Client: The target is a DUF1877 domain-containing protein.

Target sequence: MSIYFRLRAVPPPALRNSAAWLQRLFEDEWDAVRDRVSRHREEVLDGGYLDHELLYAGGPPHDVARGPHAQVVLGGRPVWHPDPLQPPFLLLSPVCTARVATHLTTADFDALWERARAPLTLGAERTEPETRAKLAETHRSLTAFYTTAARHGDAVVKWLVPERSARHGAARTPERDERSGVVGTIE

Starting binder: RRRLRDIITYLLIIIAVRAWRNGDPDAIEEQKKLKSKFESISDDDDDDDLDEIYEELIELYEEVRR

The predicted pose of the binder on its target:
């Protein structure tokens, strides 16, 4: 099963804090959600999202200082899913989103890579240049995503989504929208 | 103290993500127990309780990252 880490920029007045609303935000029928929030942008990380977390956070979670570098991937305010077998949603306030955008635009990718190179390549099957190239490409797209979100004053919502099919998800055509809620403050 | 709560929250997130990725129901259940413990600590604050949860979360993190 492929796992994707999705980030979506949401205007704060449209954001809801219920797991049901947040889950709907990430469903394949995005057009219906986009109409409700009037605008959104999305970034998607593949199964390597933990490599990107290590790149930015710089260490294990208990050693990482609180700050925008720890909020690029897995940081944010958790909204816990009612099903404990599901990961939490992660929310960044517009202020935190802007701080992450500034961090990414001022970051020295070569310095980030040199710090993360040893732990990311230990025992890995990928070559070091392949790993670096993938991280650099994703760094550029995350920077563009966060910069755009910050320019619009958006919050960012993140969720790990299991993808059952790479080509056509098994999204049901007949369905009801039963989601609601408003998201609280994000640190 | 606020900083310790932020670190605990971040550990809970990372452990949940790794346990979910690993398909590890025992780790998911233990993370849920520690999350409930953390949420039950009152604002009048027992720093020893937070430190205990933190140490248990460190041990769980080391288990799920392997």
């Amino acid at each position: 099963m492929s796992i994707y880490f999705r980030l979506r920029a949401v205007p704060p007045p449209a954001l809801r804090n219920s797991a049901a609303w947040l889950q709907r935000l990430f469903e394949d029928e995005w057009d219906a959600v986009r109409d409700r929030v009037s605008r959104h942008r999305e970034e998607v990380l593949d199964g390597g999202y933990l490599d990107h977390e290590l790149l930015y956070a710089g260490g294990p979670p208990h050693d990482v200082a609180r700050g925008p570098h720890a909020q690029v991937v897995l940081g944010g305010r958790p909204v816990w899913h009612p099903d404990p077998l599901q990961p939490p949603f992660l929310l960044l306030s517009p202020v935190c989103t802007a701080r992450v955008a500034t961090h990414l635009t001022t970051a020295d990718f070569d310095a980030l890579w040199e710090r993360a190179r040893a732990p990311l390549t230990l025992g890995a099957e990928r070559t070091e240049p392949e790993t670096r190239a993938k991280l650099a490409e994703t760094h550029r797209s995350l920077t563009a995503f966060y910069t755009t979100a910050a320019r619009h004053g958006d919050a960012v919502v993140k969720w790990l989504v299991p993808e059952r099919s790479a080509r056509h998800g098994a999204a049901r055509t007949p369905e009801r929208d039963e989601r609601s809620g408003v998201v609280g403050t994000i640190e | 103290r606020r900083r310790l709560r932020d670190i605990i929250t971040y550990l809970l997130i990372i452990i949940a993500v790794r346990a979910w990725r690993n398909g590890d129901p025992d780790a998911i259940e233990e993370q849920k127990k520690l999350k409930s413990k953390f949420e039950s600590i009152s604002d009048d604050d027992d720093d020893d309780d937070l430190d205990e949860i933190y140490e248990e979360l460190i041990e769980l993190y080391e288990e799920v990252r392997r």

Consultant: Every structure and effect described here comes from a computer prediction, not a measurement.

Client: The first variant puts Y10R, L11T and I13P into the binder's first helix. Y10 hydrogen-bonds to target E53 and touches P61 and V64, L11 lies against P61, and I13 against P78 and L90. What happens?

Consultant: Predicted binding is weaker, so the starting design remains the reference. The variant's placement is too uncertain to read contacts from. Proline tends to disrupt helices, making I13P a suspect, but the swaps are not separated.

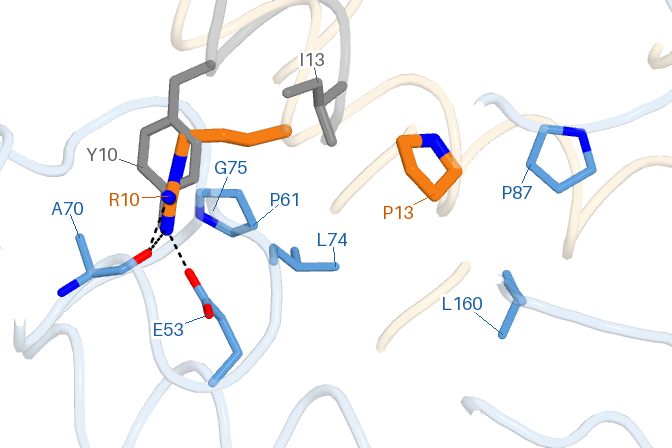
Y10R and I13P with target residues including E53, P61 and L74, with old side chains gray, new ones orange and the target's blue. Dashes in these pictures mark polar contacts in a single prediction; the text follows the consensus of the predictions, so the two can differ.

Client: What about A16T? That alanine only grazes target W80 and P88.

Consultant: It is predicted to boost binding and enters the reference. T16 also brushes target Q86 and P87. The slightly larger side chain may fill space beside this loop, though the contacts remain faint.

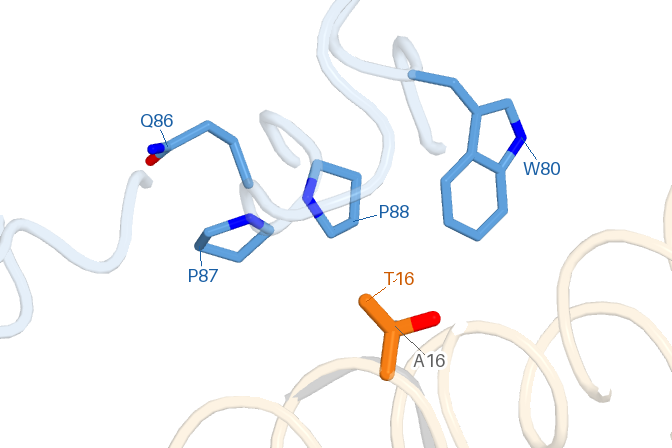
A16T with target W80, Q86, P87 and P88.

Client: And Y10R with I14Q? Here Y10 hydrogen-bonds to target E53, and both old residues touch P61 and L74.

Consultant: Predicted binding is much stronger, and both swaps are kept. Q14 takes over the bond to E53, R10 bonds to the backbone of P61, and both rest against that proline. Binder I7 now reaches target H62, and T16 settles against P87 and P88. The pair probably suits a patch that mixes nonpolar surface with hydrogen-bond acceptors, but neither swap can be credited alone.

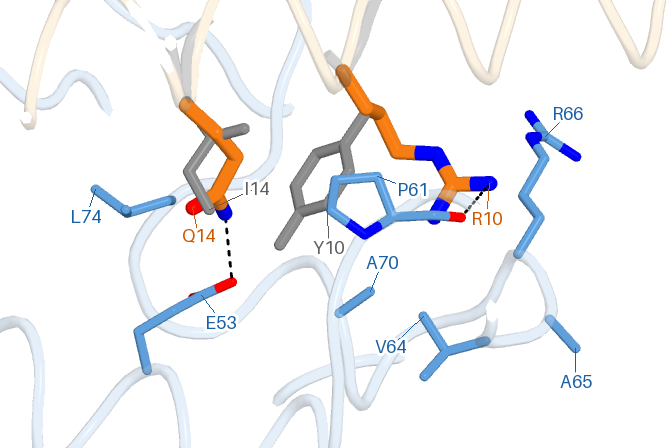
Y10R and I14Q with target residues including E53, P61, V64 and L74.

Client: Next come W20Y, E29L and K35R. W20 touches target I3, P87, L160 and P162 and hydrogen-bonds to the L85 backbone. In the second helix, E29 has no stable contact and K35 lies on target W80.

Consultant: The predicted effect is positive, and this becomes the reference. Y20 retains only I3 and P87, R35 stays on W80, and L29 gains target P84 and L85. Covering that nonpolar loop with leucine could outweigh the tryptophan's lost contacts, although the shares are unknown.

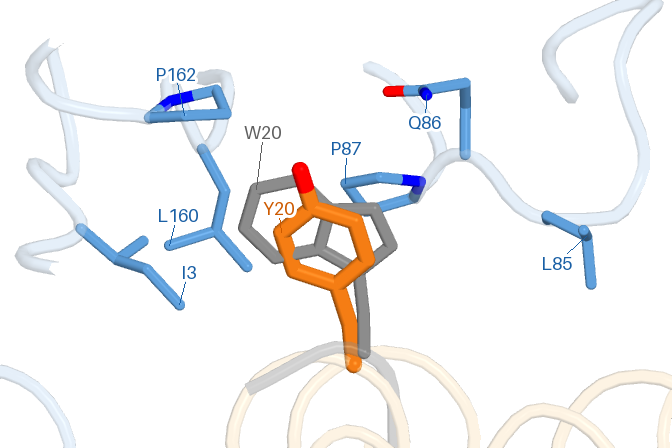
W20Y with target I3, L85, Q86, P87, L160 and P162.

Client: How do I7T, R21H, I28L and E39F fare? I7 touches target H62, R21 lies against Y49 and L50 and bonds to the G47 backbone, I28 meets L85, and E39 skims W80.

Consultant: Together they are expected to enhance affinity, so all are carried forward. T7 and L28 keep the same partners. H21 stays against Y49 and L50, with its hydrogen bond now to Y49, and F39 rests on W80. That aromatic pairing is one plausible contributor. Elsewhere, binder R10 gives up its bond to the P61 backbone and reaches target R66.

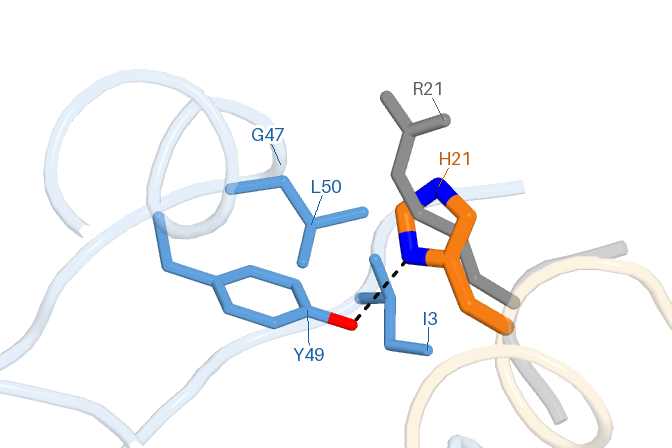
R21H with target I3, G47, Y49 and L50.

Client: What of T9E, V17I and R66N on the binder? T9 touches target P78, V17 touches Y49 and L74, and the binder's terminal R66 has no lasting partner.

Consultant: Predicted binding is about the same, and the reference stands. E9 and I17 keep those contacts, while N66 just brushes target L50, so the interface gains little that is new.

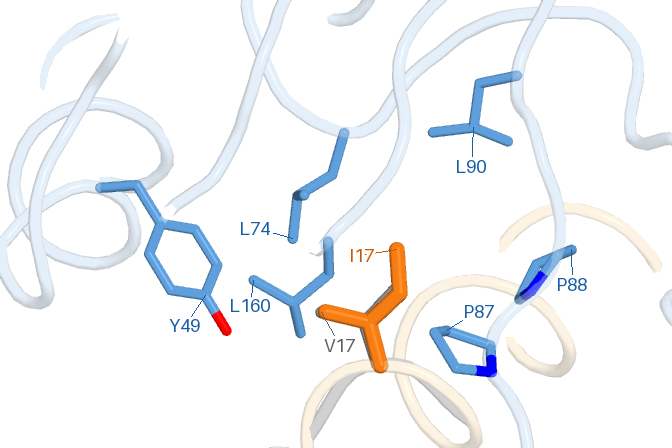
V17I with target residues including Y49, L74 and L90.

Client: And K33R, where the second helix makes no steady contact with the target?

Consultant: The predicted effect is neutral, so it is left out. R33 finds no partner either, as suits an exchange of similar charges away from the interface.

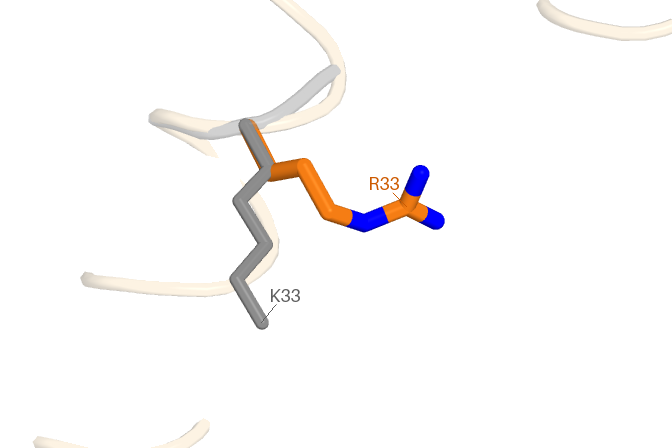
K33R, with no target residue near enough to be drawn.

Client: What does T9E do alone, given the threonine's contact with target P78?

Consultant: It is expected to leave affinity essentially unchanged and is not adopted. E9 still touches P78, presumably through its carbon stem. Binder T7 gains target P61, while binder D6 loses its salt bridge to target R66, with no evident net effect.

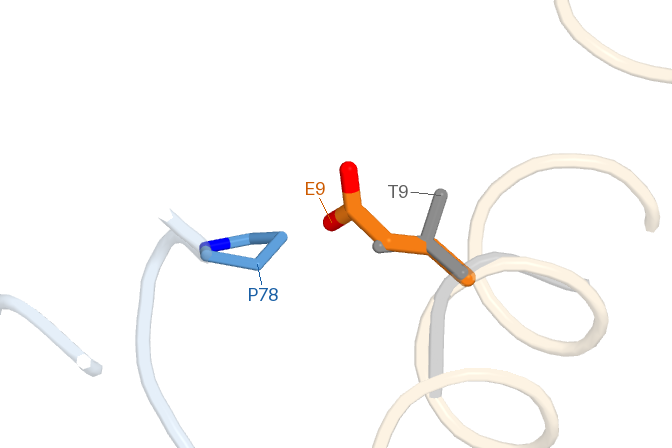
T9E with target P78.

Client: Consider R10Y, L11I, Y20S and R35F. R10 touches target P61 and R66 and bonds to the V64 backbone. L11 meets P61, Y20 spans Q86, P87, L160 and P162, and R35 lies on W80.

Consultant: This is predicted to diminish binding sharply, so the reference holds. Y10 bonds to E53 again and touches P61, V64, A70 and G75, I11 adds H62, and F35 stays on W80. S20 bonds to the L85 backbone and keeps P87 but loses the ring's other partners. That lost coverage may matter, as may undoing Y10R; the new hydrogen bonds do not rescue the combination.

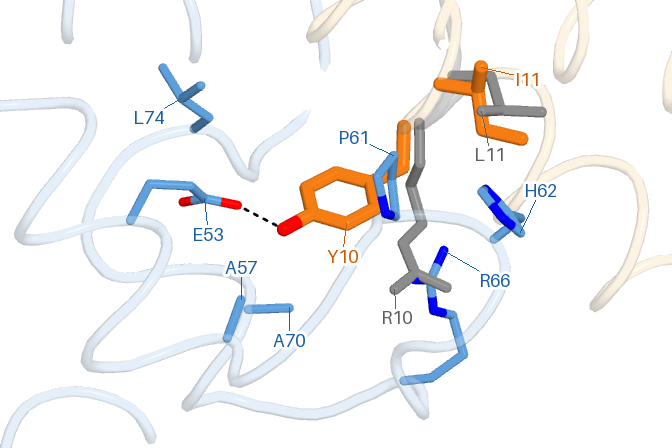
R10Y and L11I with target residues including E53, P61, H62 and A70.

Client: What about E30R and S40A in the second helix? Neither old residue has a regular target partner.

Consultant: Predicted binding hardly moves, and neither is kept. R30 and A40 also stay clear of the target, which probably explains why even a charge reversal goes unnoticed.

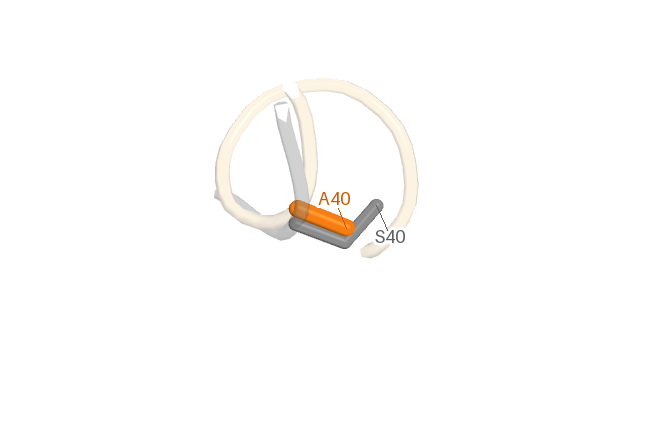
S40A, with no target residue close enough to show.

Client: Then L12F, Q14Y, H21M and R35W? L12 and R35 lie on target W80. Q14 bonds to E53 and touches P61 and L74, while H21 bonds to Y49 and touches Y49 and L50.

Consultant: The predicted effect is strongly negative, and the variant is dropped. F12 and W35 remain on W80, Y14 keeps only P61, and M21 retains its neighbors without the bond. Losing the hydrogen bonds to E53 and Y49 is a likely cost, though the added bulk could also fit poorly.

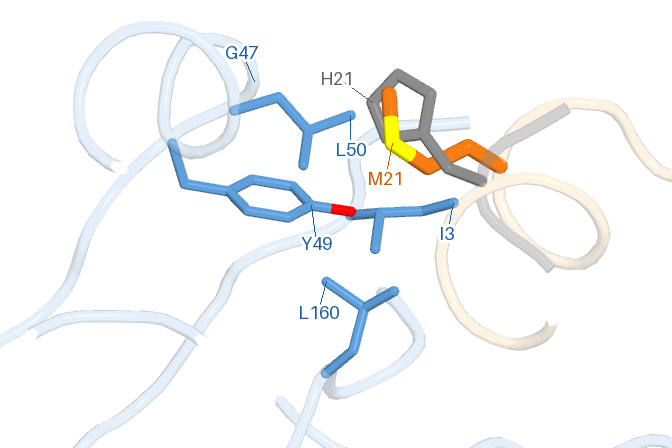
H21M with target I3, G47, Y49, L50 and L160.

Client: How about V17I with L34F? V17 sits against target Y49 and L74, and L34 has no consistent contact.

Consultant: Expected affinity is much the same, so the reference stays. I17 touches the same residues and F34 remains off the interface. This nonpolar patch seems to accept either valine or isoleucine.

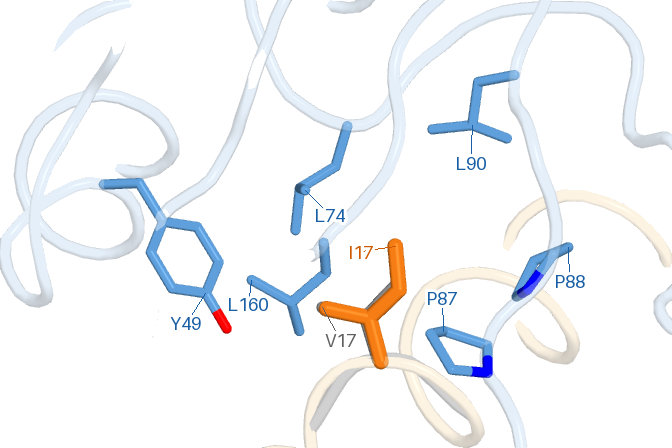
V17I with target residues including Y49, L74 and L160.

Client: And R2E with T9E? R2, in the binder's opening loop, has no steady partner, and T9 touches target P78.

Consultant: No real change in binding is predicted, and neither is retained. E2 stays free and E9 stays on P78. Binder R10 regains its bond to the target's P61 backbone, apparently without net benefit.

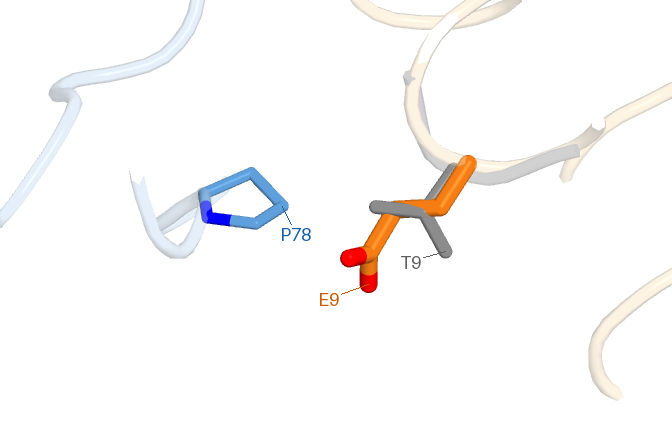
T9E beside target P78.

Client: Suppose T9E, at that P78 contact, is paired with E55K, a third-helix position with no stable target contact?

Consultant: Again the predicted effect is negligible, leaving the reference in place. E9 keeps P78 and K55 finds no partner. Neither new charge appears to have anything to pair with on the target.

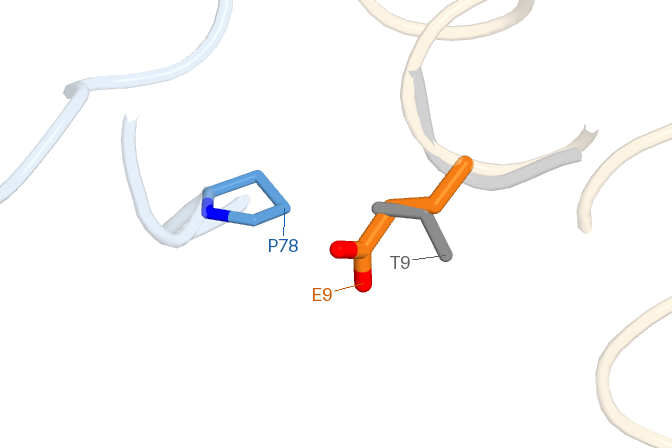
T9E and the target's P78.

Client: What happens with I13N, R18M and I58A? I13 lies against target P78, W80 and L90, R18 against L50, and I58, in the third helix, against H62.

Consultant: They are expected to reduce affinity and are set aside. N13 bonds to the target's G76 backbone and keeps P78 and L90 but loses W80. M18 still meets L50, while A58 hardly reaches H62. A polar amide in a nonpolar patch and thinner cover over H62 are both plausible costs.

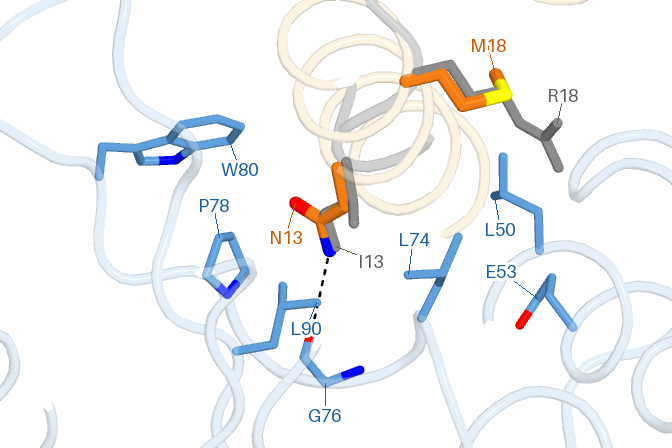
I13N and R18M with target residues including L50, G76, P78, W80 and L90.

Client: And L11A, L28Q, F39M and R65L? The two leucines touch target P61 and L85 respectively, F39 touches W80, and R65 has no lasting contact.

Consultant: Predicted binding is weaker, so none is kept. A11, Q28 and M39 hold the same partners, Q28 adds a bond to the L85 backbone, and L65 stays free. Binder L29 slips off L85, however. Smaller or more polar side chains may cover these nonpolar surfaces less well.

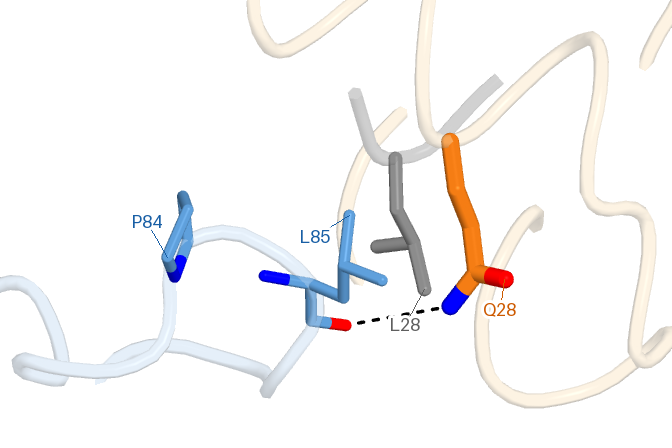
L28Q with target P84 and L85.

Client: What about L11M and L29Y? L11 touches target P61, and L29 touches P84 and L85.

Consultant: Binding is predicted to hold roughly level, and the reference is unchanged. M11 extends to H62, while Y29 keeps L85 and loses P84. Either both swaps are tolerated or their effects offset each other.

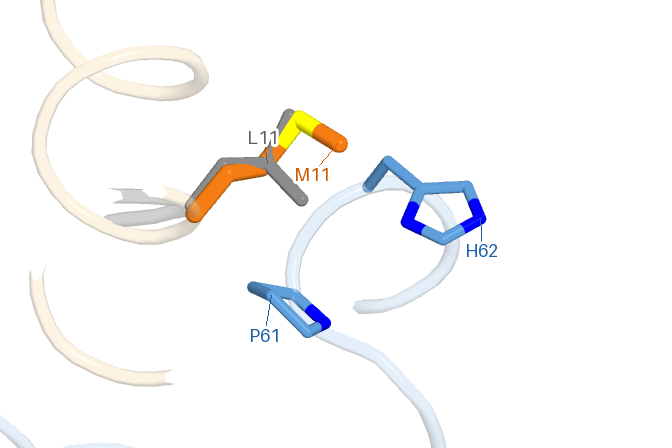
L11M with target P61 and H62.

Client: And L11F, I13M, L28F and I58Y? L11 meets target P61, I13 meets P78, W80 and L90, L28 meets L85, and I58 meets H62.

Consultant: These are predicted to diminish binding greatly and are discarded. Each new residue keeps the old partners, and F11 adds H62. Yet binder R10 loses target R66, L29 loses L85, and binder Y61 shifts from H62 toward P61. The larger rings may crowd their neighbors, but the contacts alone do not explain so large a drop.

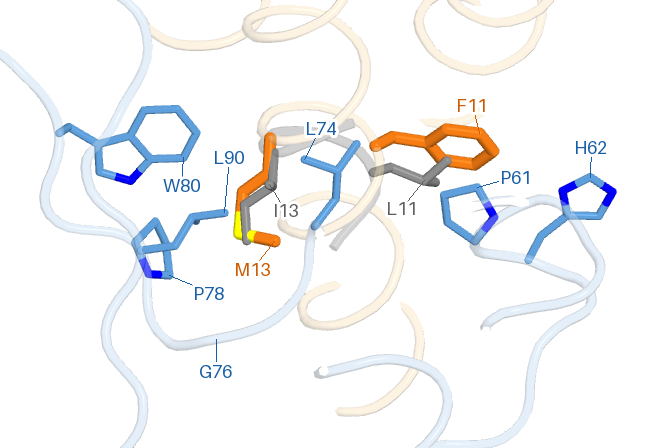
I13M and L11F with target residues including P61, H62, P78, W80 and L90.

Client: Which design comes out best overall?

Consultant: The reference established by the fifth variant, carrying I7T, Y10R, I14Q, A16T, W20Y, R21H, I28L, E29L, K35R and E39F. Its predicted binding is far stronger than the starting design's, and its interface is modelled with confidence.

Final binder: RRRLRDTITRLLIQITVRAYHNGDPDALLEQKKLRSKFFSISDDDDDDDLDEIYEELIELYEEVRR

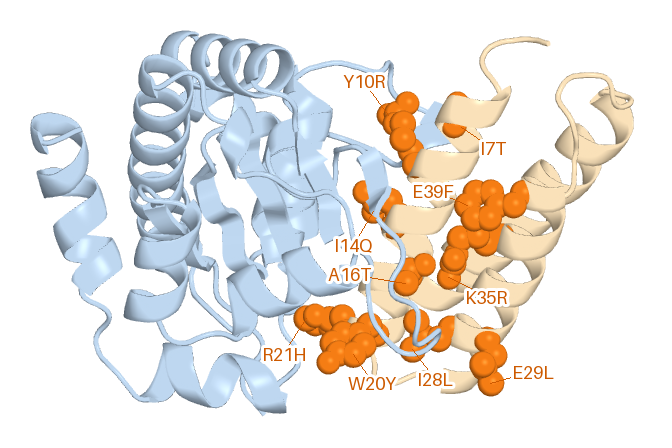
The whole final complex, with the target pale blue, the binder pale orange and side chains that differ from the start as orange spheres.

Client: So what does this target want from a binder?

Consultant: The predictions favor a first helix that combines nonpolar contact with well-placed hydrogen bonds. Binder L11 covers target P61, I13 sits among P78, W80 and L90, and valine or isoleucine at 17 meets Y49 and L74. Threonine suits position 16, beside W80 and P88, and Y20 lays a ring across P87, L160 and P162. The favored polar residues are R10 near the target's P61 to R66 stretch, Q14 bonding to E53, and H21 bonding to Y49.

From the second helix, the predictions favor leucines at 28 and 29 on the target's P84 and L85 loop, with R35 and F39 on W80. The third helix covers target H62 with Y54, I58 and Y61. Position 9 accepts threonine or glutamate, and the swaps tried away from the interface alone bring no predicted gain.

The predictions disfavor combinations that put proline in the first helix, shrink or add polarity to the nonpolar contacts, remove the bonds from 14 and 21, or introduce several bulky rings at once. Most swaps come in groups, so these preferences are firmer for the combinations than for any single position.